The starting design is a nanobody directed at a Holliday junction resolvase, an enzyme that cuts four-way DNA junctions.

Target sequence: MMKYSKRKGYLAERKVRMILNKHGWTTVRSGGSLGSADLVCLWRGRCILIQVKSTSKSALYTSRIPKEIQGFPLYVVVDFGYGNIRVFKPGEKATESGGVPLSKFLKTFKTAVNSA

Starting design: QVQLVESGGGSVQPGGSLRLSCVVSGYTFRVYFTGWFRQVPGKGLEWVSGINRKTGNTYYADSVKGRFTISQDNAKNTVYLQMNSLKPEDTAMYYCAAFVRGPDYYVATVYWGKGTQVTVSS

Computed backbone of the complex, before any changes:
Amino acid sequence: MMKYSKRKGYLAERKVRMILNKHGWTTVRSGGSLGSADLVCLWRGRCILIQVKSTSKSALYTSRIPKEIQGFPLYVVVDFGYGNIRVFKPGEKATESGGVPLSKFLKTFKTAVNSA
Amino acid sequence: QVQLVESGGGSVQPGGSLRLSCVVSGYTFRVYFTGWFRQVPGKGLEWVSGINRKTGNTYYADSVKGRFTISQDNAKNTVYLQMNSLKPEDTAMYYCAAFVRGPDYYVATVYWGKGTQVTVSS
Repeated sequence: MMKYSKRKGYLAERKVRMILNKHGWTTVRSGGSLGSADLVCLWRGRCILIQVKSTSKSALYTSRIPKEIQGFPLYVVVDFGYGNIRVFKPGEKATESGGVPLSKFLKTFKTAVNSA
Repeated sequence: QVQLVESGGGSVQPGGSLRLSCVVSGYTFRVYFTGWFRQVPGKGLEWVSGINRKTGNTYYADSVKGRFTISQDNAKNTVYLQMNSLKPEDTAMYYCAAFVRGPDYYVATVYWGKGTQVTVSS
């Protein structure tokens, strides 16, 4: 069970990294050193931290995940399976229909950052 | 704007030591976190270590923990990476990065140095 759960988490992280890479982001694993964060994500001089979760359930609570680590905002990315990968802020109840799909989040993020 | 200059790279034998320095200049008061990354040619960027400027908290990738020590001298705006027990797999270009807090979307801005080469071979 531990190995199965660890493998499922690894696969979800790999999917998230592939999507980020396709959108021009460089992803760097934190190596367990940045608390809850799994990935350091870099794009055009910008950085966000991501924690990746996977679940077979329709919902996941994120209340124990910190909102930021050392001044870096943290986003929670949940792989619900079947290509449904969604972005949440810590503290939100993560559901299959809630939050923002990862690809849309990245497109909206690029637009907002360029306008700012 | 923030500028970074790395130094201290070089060639050493396995088991040797090197000390990298990163001098940070410009709007340094905006820097809240400084880190080291490395890249082997043809491979992806790898996180190495980081330090929070205000708290002094330090962070290490598992691959370097116990062998590398990050430290800072804020009076000199300099971050150091002491690398002990060096292995051939530590061979890479080492980059210093400074993180500045952004005002919106909770996004950090990252400034990079040009890198300093570390080569570990017998």

Numbering runs sequentially along each chain and follows no antibody scheme. All structures and outcomes here are computed predictions, untested by experiment.

The binder's CDR3 lies along the target's G45 to I48 stretch, held by backbone hydrogen bonds from A108 and V110. Binder aromatics Y32, F33 and F99 gather around target F72, while N52 and Y59 of CDR2 hydrogen-bond to target Q70. Framework residues cover target V28, L34 and L42. Each mutant is compared with the working design, the best so far.

## Mutant 1: F33->R

Set against the starting design, F33->R is predicted to bind far worse. F33, in CDR1, rests against target Q70 and F72. The mutant cannot be placed reliably, so we can only infer that a charged side chain suits this aromatic cluster poorly.

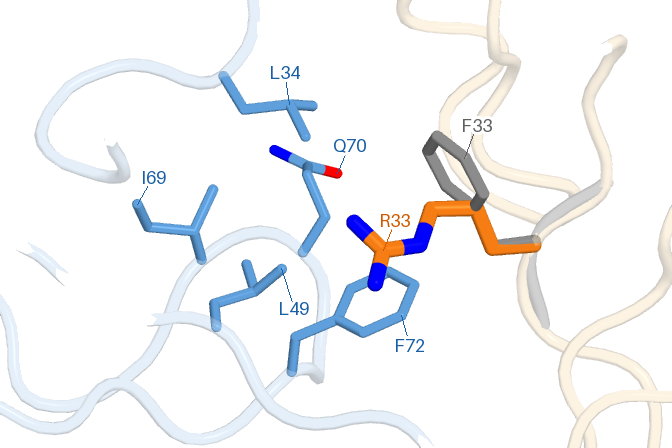
F33->R overlaid on the earlier pose near target L34, Q70 and F72, with the old side chain gray, the new one orange and target residues blue. In every panel, a dashed line is a polar contact in that particular model; only those that persist from model to model count as bonds in the text.

## Mutant 2: F99->Y

With F99->Y, the binder ends up binding worse in the model. F99, in CDR3, contacts target C47 and F72. Tyrosine adds only a hydroxyl, which may be costly to bury, but no dependable pose emerges to confirm this.

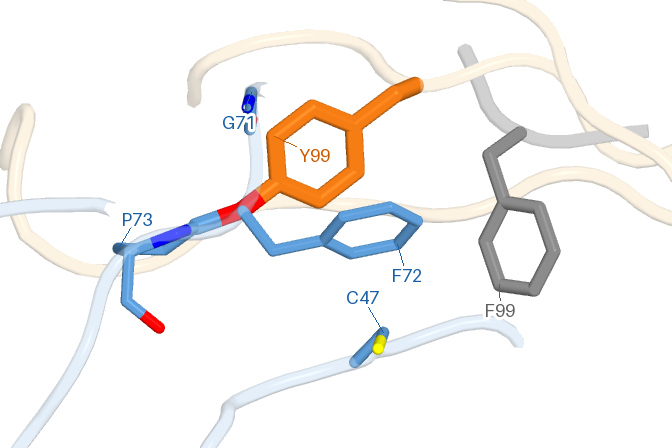
F99->Y with target C47, G71, F72 and P73.

## Mutant 3: F99->K

Versus the working design, F99->K is expected to be much the weaker binder. Its position on the target is uncertain. Presumably a flexible, charged chain cannot replace the ring against nonpolar target C47 and F72.

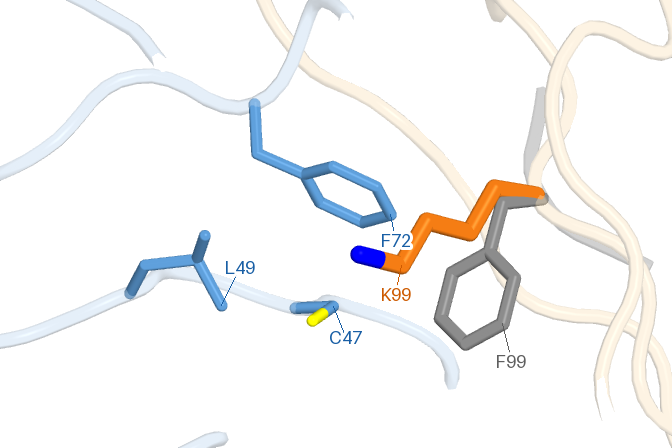
F99->K overlaid on the earlier pose, with target C47, L49 and F72.

## Mutant 4: Y106->P

Y106->P severely undermines the predicted interaction. Y106, in CDR3, only grazes target P73, so lost contact hardly explains the result. The mutant has no reliable pose; proline, which restricts the backbone and lacks an amide hydrogen, may distort the loop.

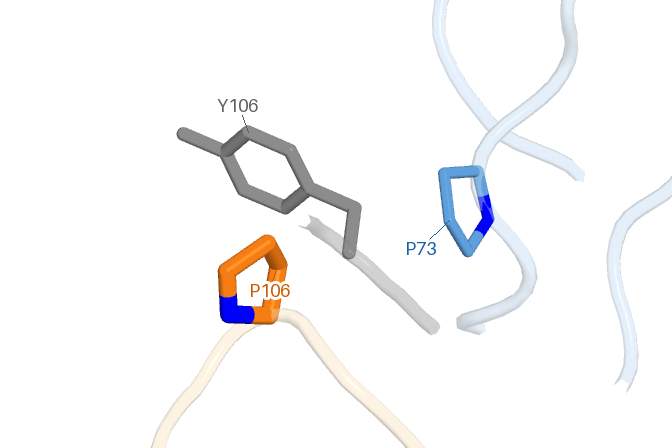
Y106->P overlaid on the earlier pose, with target P73.

## Mutant 5: V107->K

In predicted binding, V107->K is a large step backward. V107, in CDR3, nestles among target R46, I48 and F109. The mutant finds no convincing placement, plausibly because lysine brings positive charge into a hydrophobic site beside an arginine.

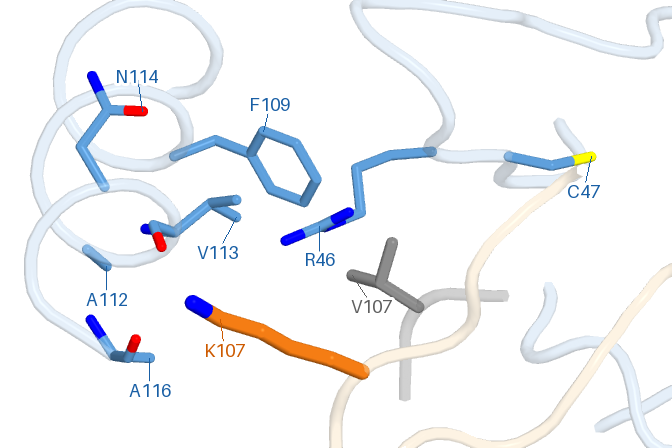
V107->K overlaid on the earlier pose, with target R46, C47 and F109.

## Mutant 6: F99->M

Modelled against the working design, F99->M is judged far worse. Methionine is hydrophobic, yet gives no trustworthy pose against target C47 and F72. Taken with tyrosine and lysine, this suggests that the site needs both the flat shape and the nonpolar character of phenylalanine.

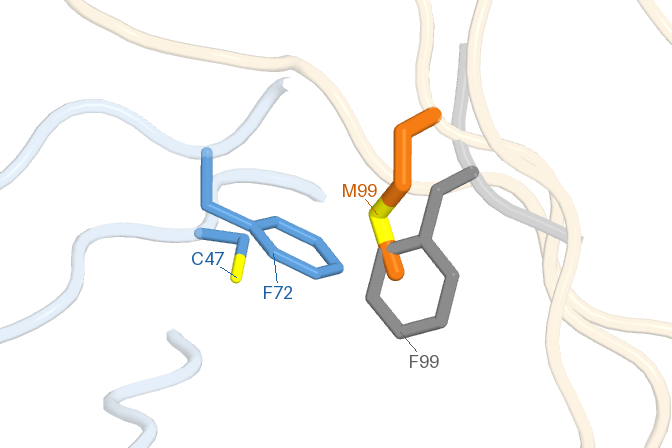
F99->M with target C47 and F72.

## Mutant 7: Y106->H

As for Y106->H, predicted binding ends up far worse. The pose becomes uncertain, and the tyrosine's faint contact with target P73 again explains little. Histidine lacks proline's backbone constraint, so side-chain character, perhaps hydrophobicity, seems to matter too.

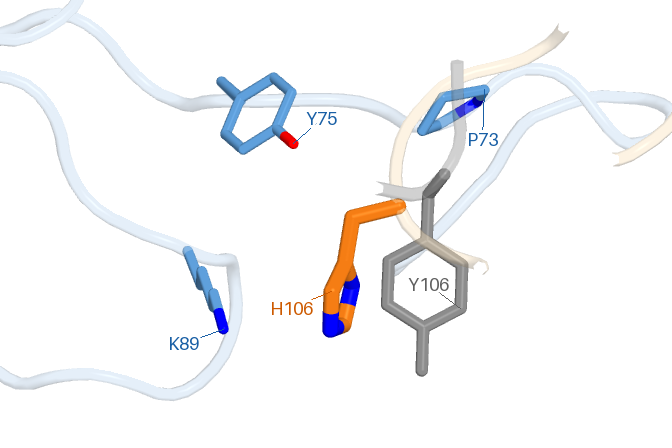
Y106->H with target P73, Y75 and K89.

## Mutant 8: T109->I

Compared with the working design, still the starting sequence, T109->I is predicted to be much the stronger binder. In CDR3, T109 merely brushes target G45, whereas isoleucine lies against target R46. Its neighbors also gain packing, binder A108 with target C47 and binder V110 with target R46.

The larger nonpolar side chain probably covers the aliphatic part of the arginine and helps seat this stretch of the loop. A charged residue can thus offer a hydrophobic surface. T109->I is carried forward.

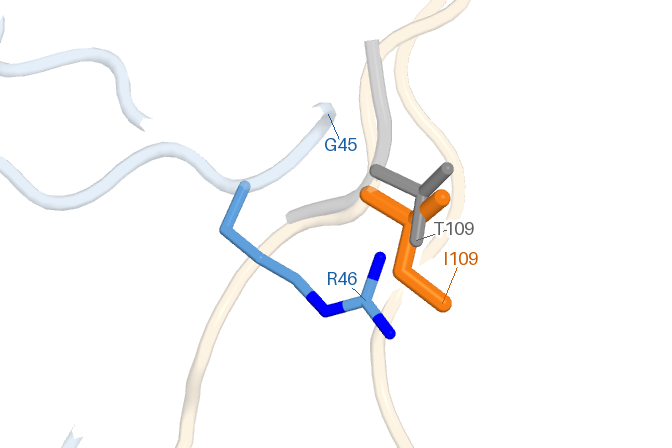
T109->I with target G45 and R46.

## Mutant 9: F33->I

F33->I weakens the modelled interaction. Isoleucine keeps the contact with target F72 but loses Q70. Binder Y32 and N52 also lose their contacts with target Q70, and Y32 its hydrogen bond to target G71. New CDR3 contacts with target E68, P73 and L74 do not compensate. Since arginine also fares badly, the broad phenyl ring seems best suited to spanning target Q70 and F72.

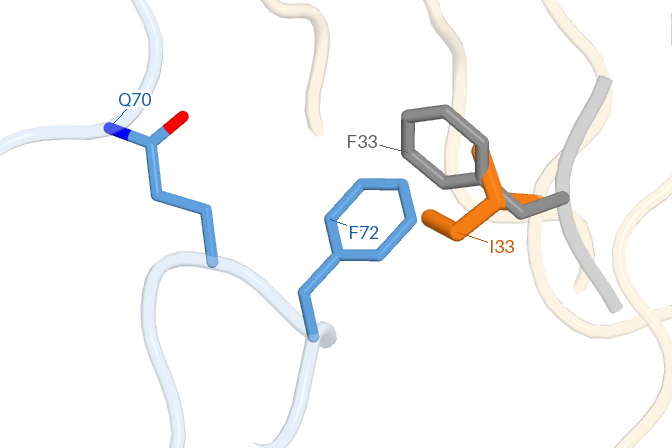
F33->I with target Q70 and F72.

## Mutant 10: Y32->N

For computed binding, Y32->N is a step backward. In the working design, Y32 of CDR1 covers target Q70, G71 and F72 and hydrogen-bonds to the G71 backbone; asparagine reaches only F72. Binder F33 loses target F72, and CDR3 trades packing on target G45 and R46 for C47 and Y75. The small polar side chain probably leaves the aromatic cluster underfilled.

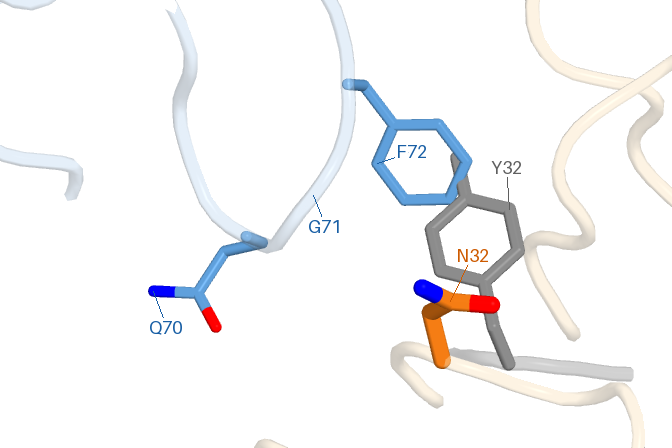
Y32->N with target Q70, G71 and F72.

## Mutant 11: I109->L

Assessed against the working design, I109->L is predicted to be about equivalent. Leucine leans on target R46 as isoleucine does, suggesting that nonpolar bulk matters here more than branching. The binder keeps I109.

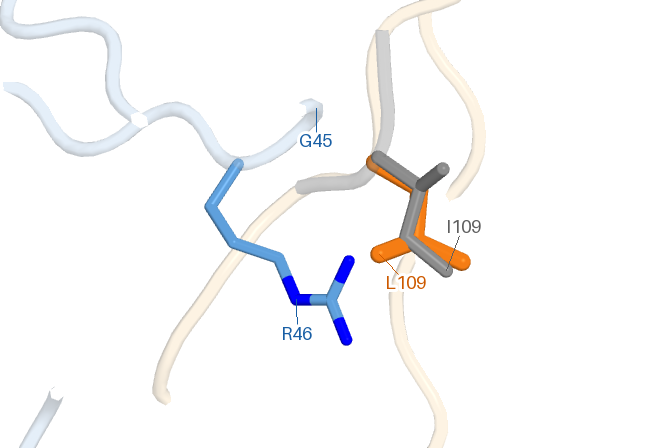
I109->L with target G45 and R46.

## Mutant 12: V107->K

With V107->K, now on the T109->I background, the binder again ends up far worse in the prediction. Valine's fit among target R46, I48 and F109 gives way to an unreliable pose. Better packing nearby apparently cannot offset a charge at this site.

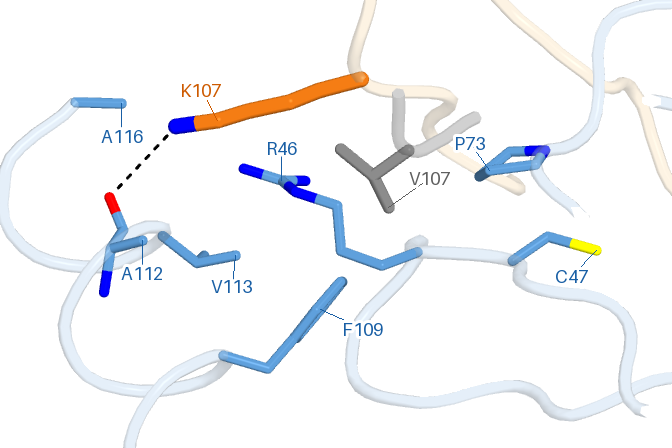
V107->K with target R46, C47, P73 and F109.

## Mutant 13: Y32->F

Versus the working design, Y32->F is expected to be the stronger binder. The ring still covers target Q70, G71 and F72, although the hydrogen bond to G71 disappears, as does the contact of binder V110 with target R46.

The contacts alone do not explain the gain. Possibly the hydroxyl costs more to strip of water than its hydrogen bond repays; together with the asparagine result, this points to the ring as the useful part. Y32->F joins the working design.

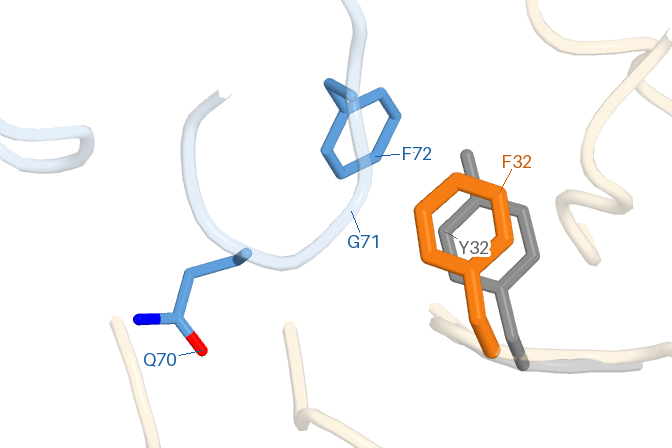
Y32->F with target Q70, G71 and F72.

## Mutant 14: Y106->I

Y106->I leaves the predicted strength of the interaction essentially undisturbed. In the current working design, Y106 contacts target K89 and makes a backbone hydrogen bond to target Y75. Isoleucine keeps that bond and packs against target F109 instead, while binder Y105 and A108 lose packing with target A112 and C47, respectively.

A bulky, largely nonpolar residue with a normal backbone may suffice, though proline and histidine were tried on a different background. The binder keeps Y106.

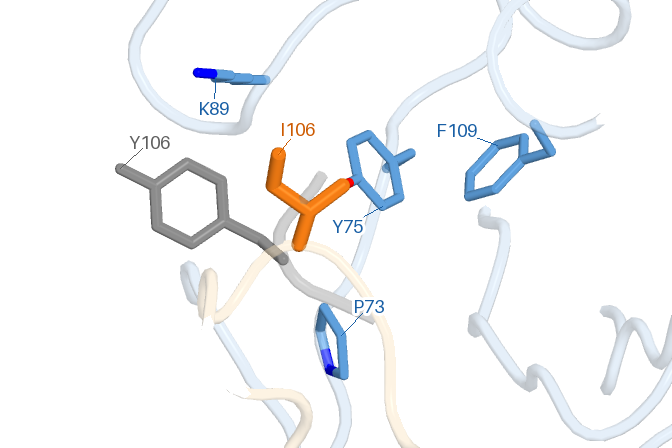
Y106->I with target P73, Y75, K89 and F109.

## Mutant 15: V107->I

In terms of modelled binding, V107->I is a setback. Isoleucine meets the same target residues as valine, R46, I48 and F109, but binder Y105 loses target A112. The extra carbon may crowd a snug site and displace the loop, which would also fit the poor showing of the longer lysine.

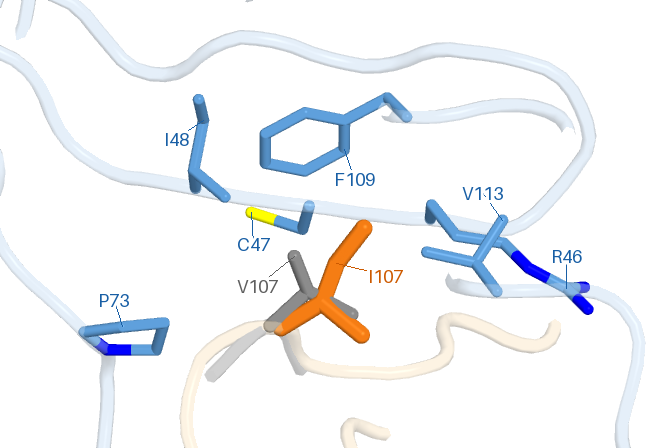
V107->I with target R46, I48, F109 and V113.

## Mutant 16: N57->S

Weighed against the working design, N57->S is predicted to bind about equally well. Both side chains at this CDR2 position only skim target Q70, so there is probably little to lose or gain. The mutation is not kept.

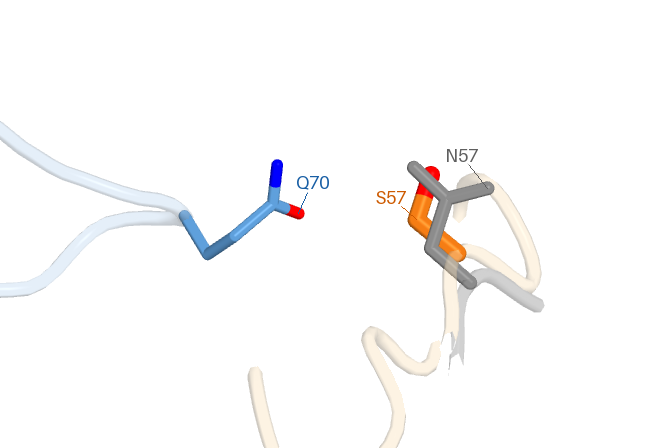
N57->S with target Q70.

## Mutant 17: T55->S

As for T55->S, computed binding ends up about as before. This CDR2 residue stays at the fringe of target Q70 with or without its methyl group. A new contact between binder V107 and target C47 brings no evident benefit, and T55 stays.

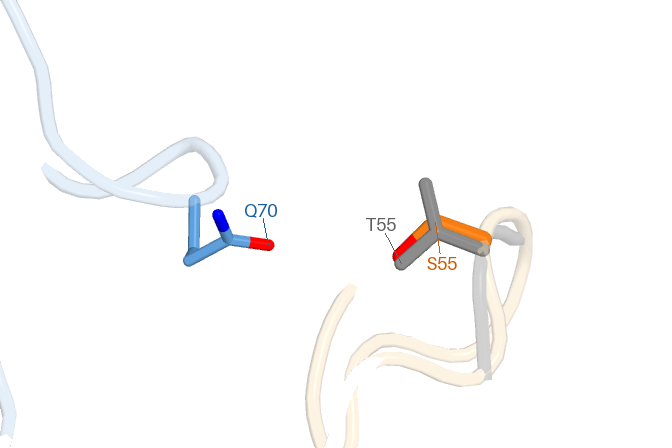
T55->S with target Q70.

## What the target wants

The best design overall is Y32->F + T109->I, predicted to bind far better than the start, with a confidently modelled interface.

Final design: QVQLVESGGGSVQPGGSLRLSCVVSGYTFRVFFTGWFRQVPGKGLEWVSGINRKTGNTYYADSVKGRFTISQDNAKNTVYLQMNSLKPEDTAMYYCAAFVRGPDYYVAIVYWGKGTQVTVSS

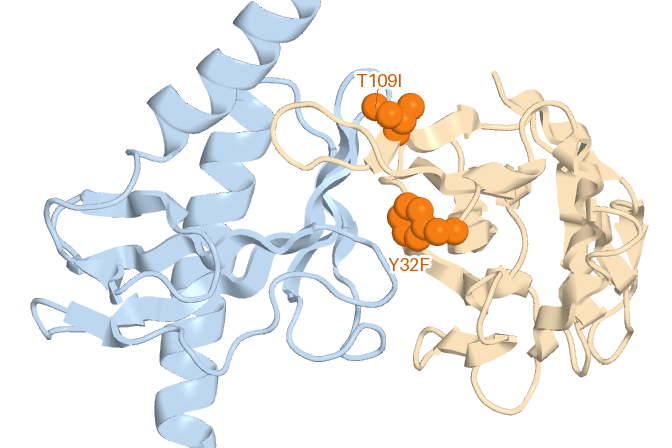
The final complex, with the target pale blue, the binder pale orange and the side chains of Y32->F + T109->I as orange spheres.

The predictions favor phenylalanines at binder positions 32, 33 and 99 around target F72, with binder N52 and Y59 hydrogen-bonding to target Q70. In the favored pose, CDR3 makes backbone hydrogen bonds to target G45, C47 and Y75, and its R101 forms a salt bridge with target E68. Along that loop, the predictions prefer a compact valine at 107 and isoleucine or leucine at 109, against target R46. Binder position 106 accepts tyrosine or isoleucine, and 55 and 57 tolerate serine.

On the same evidence, a binder should avoid positive charge at 33, 99 and 107, loss of the ring at 32, 33 or 99, a hydroxyl on the ring at 99, extra bulk at 107, and proline or histidine at 106.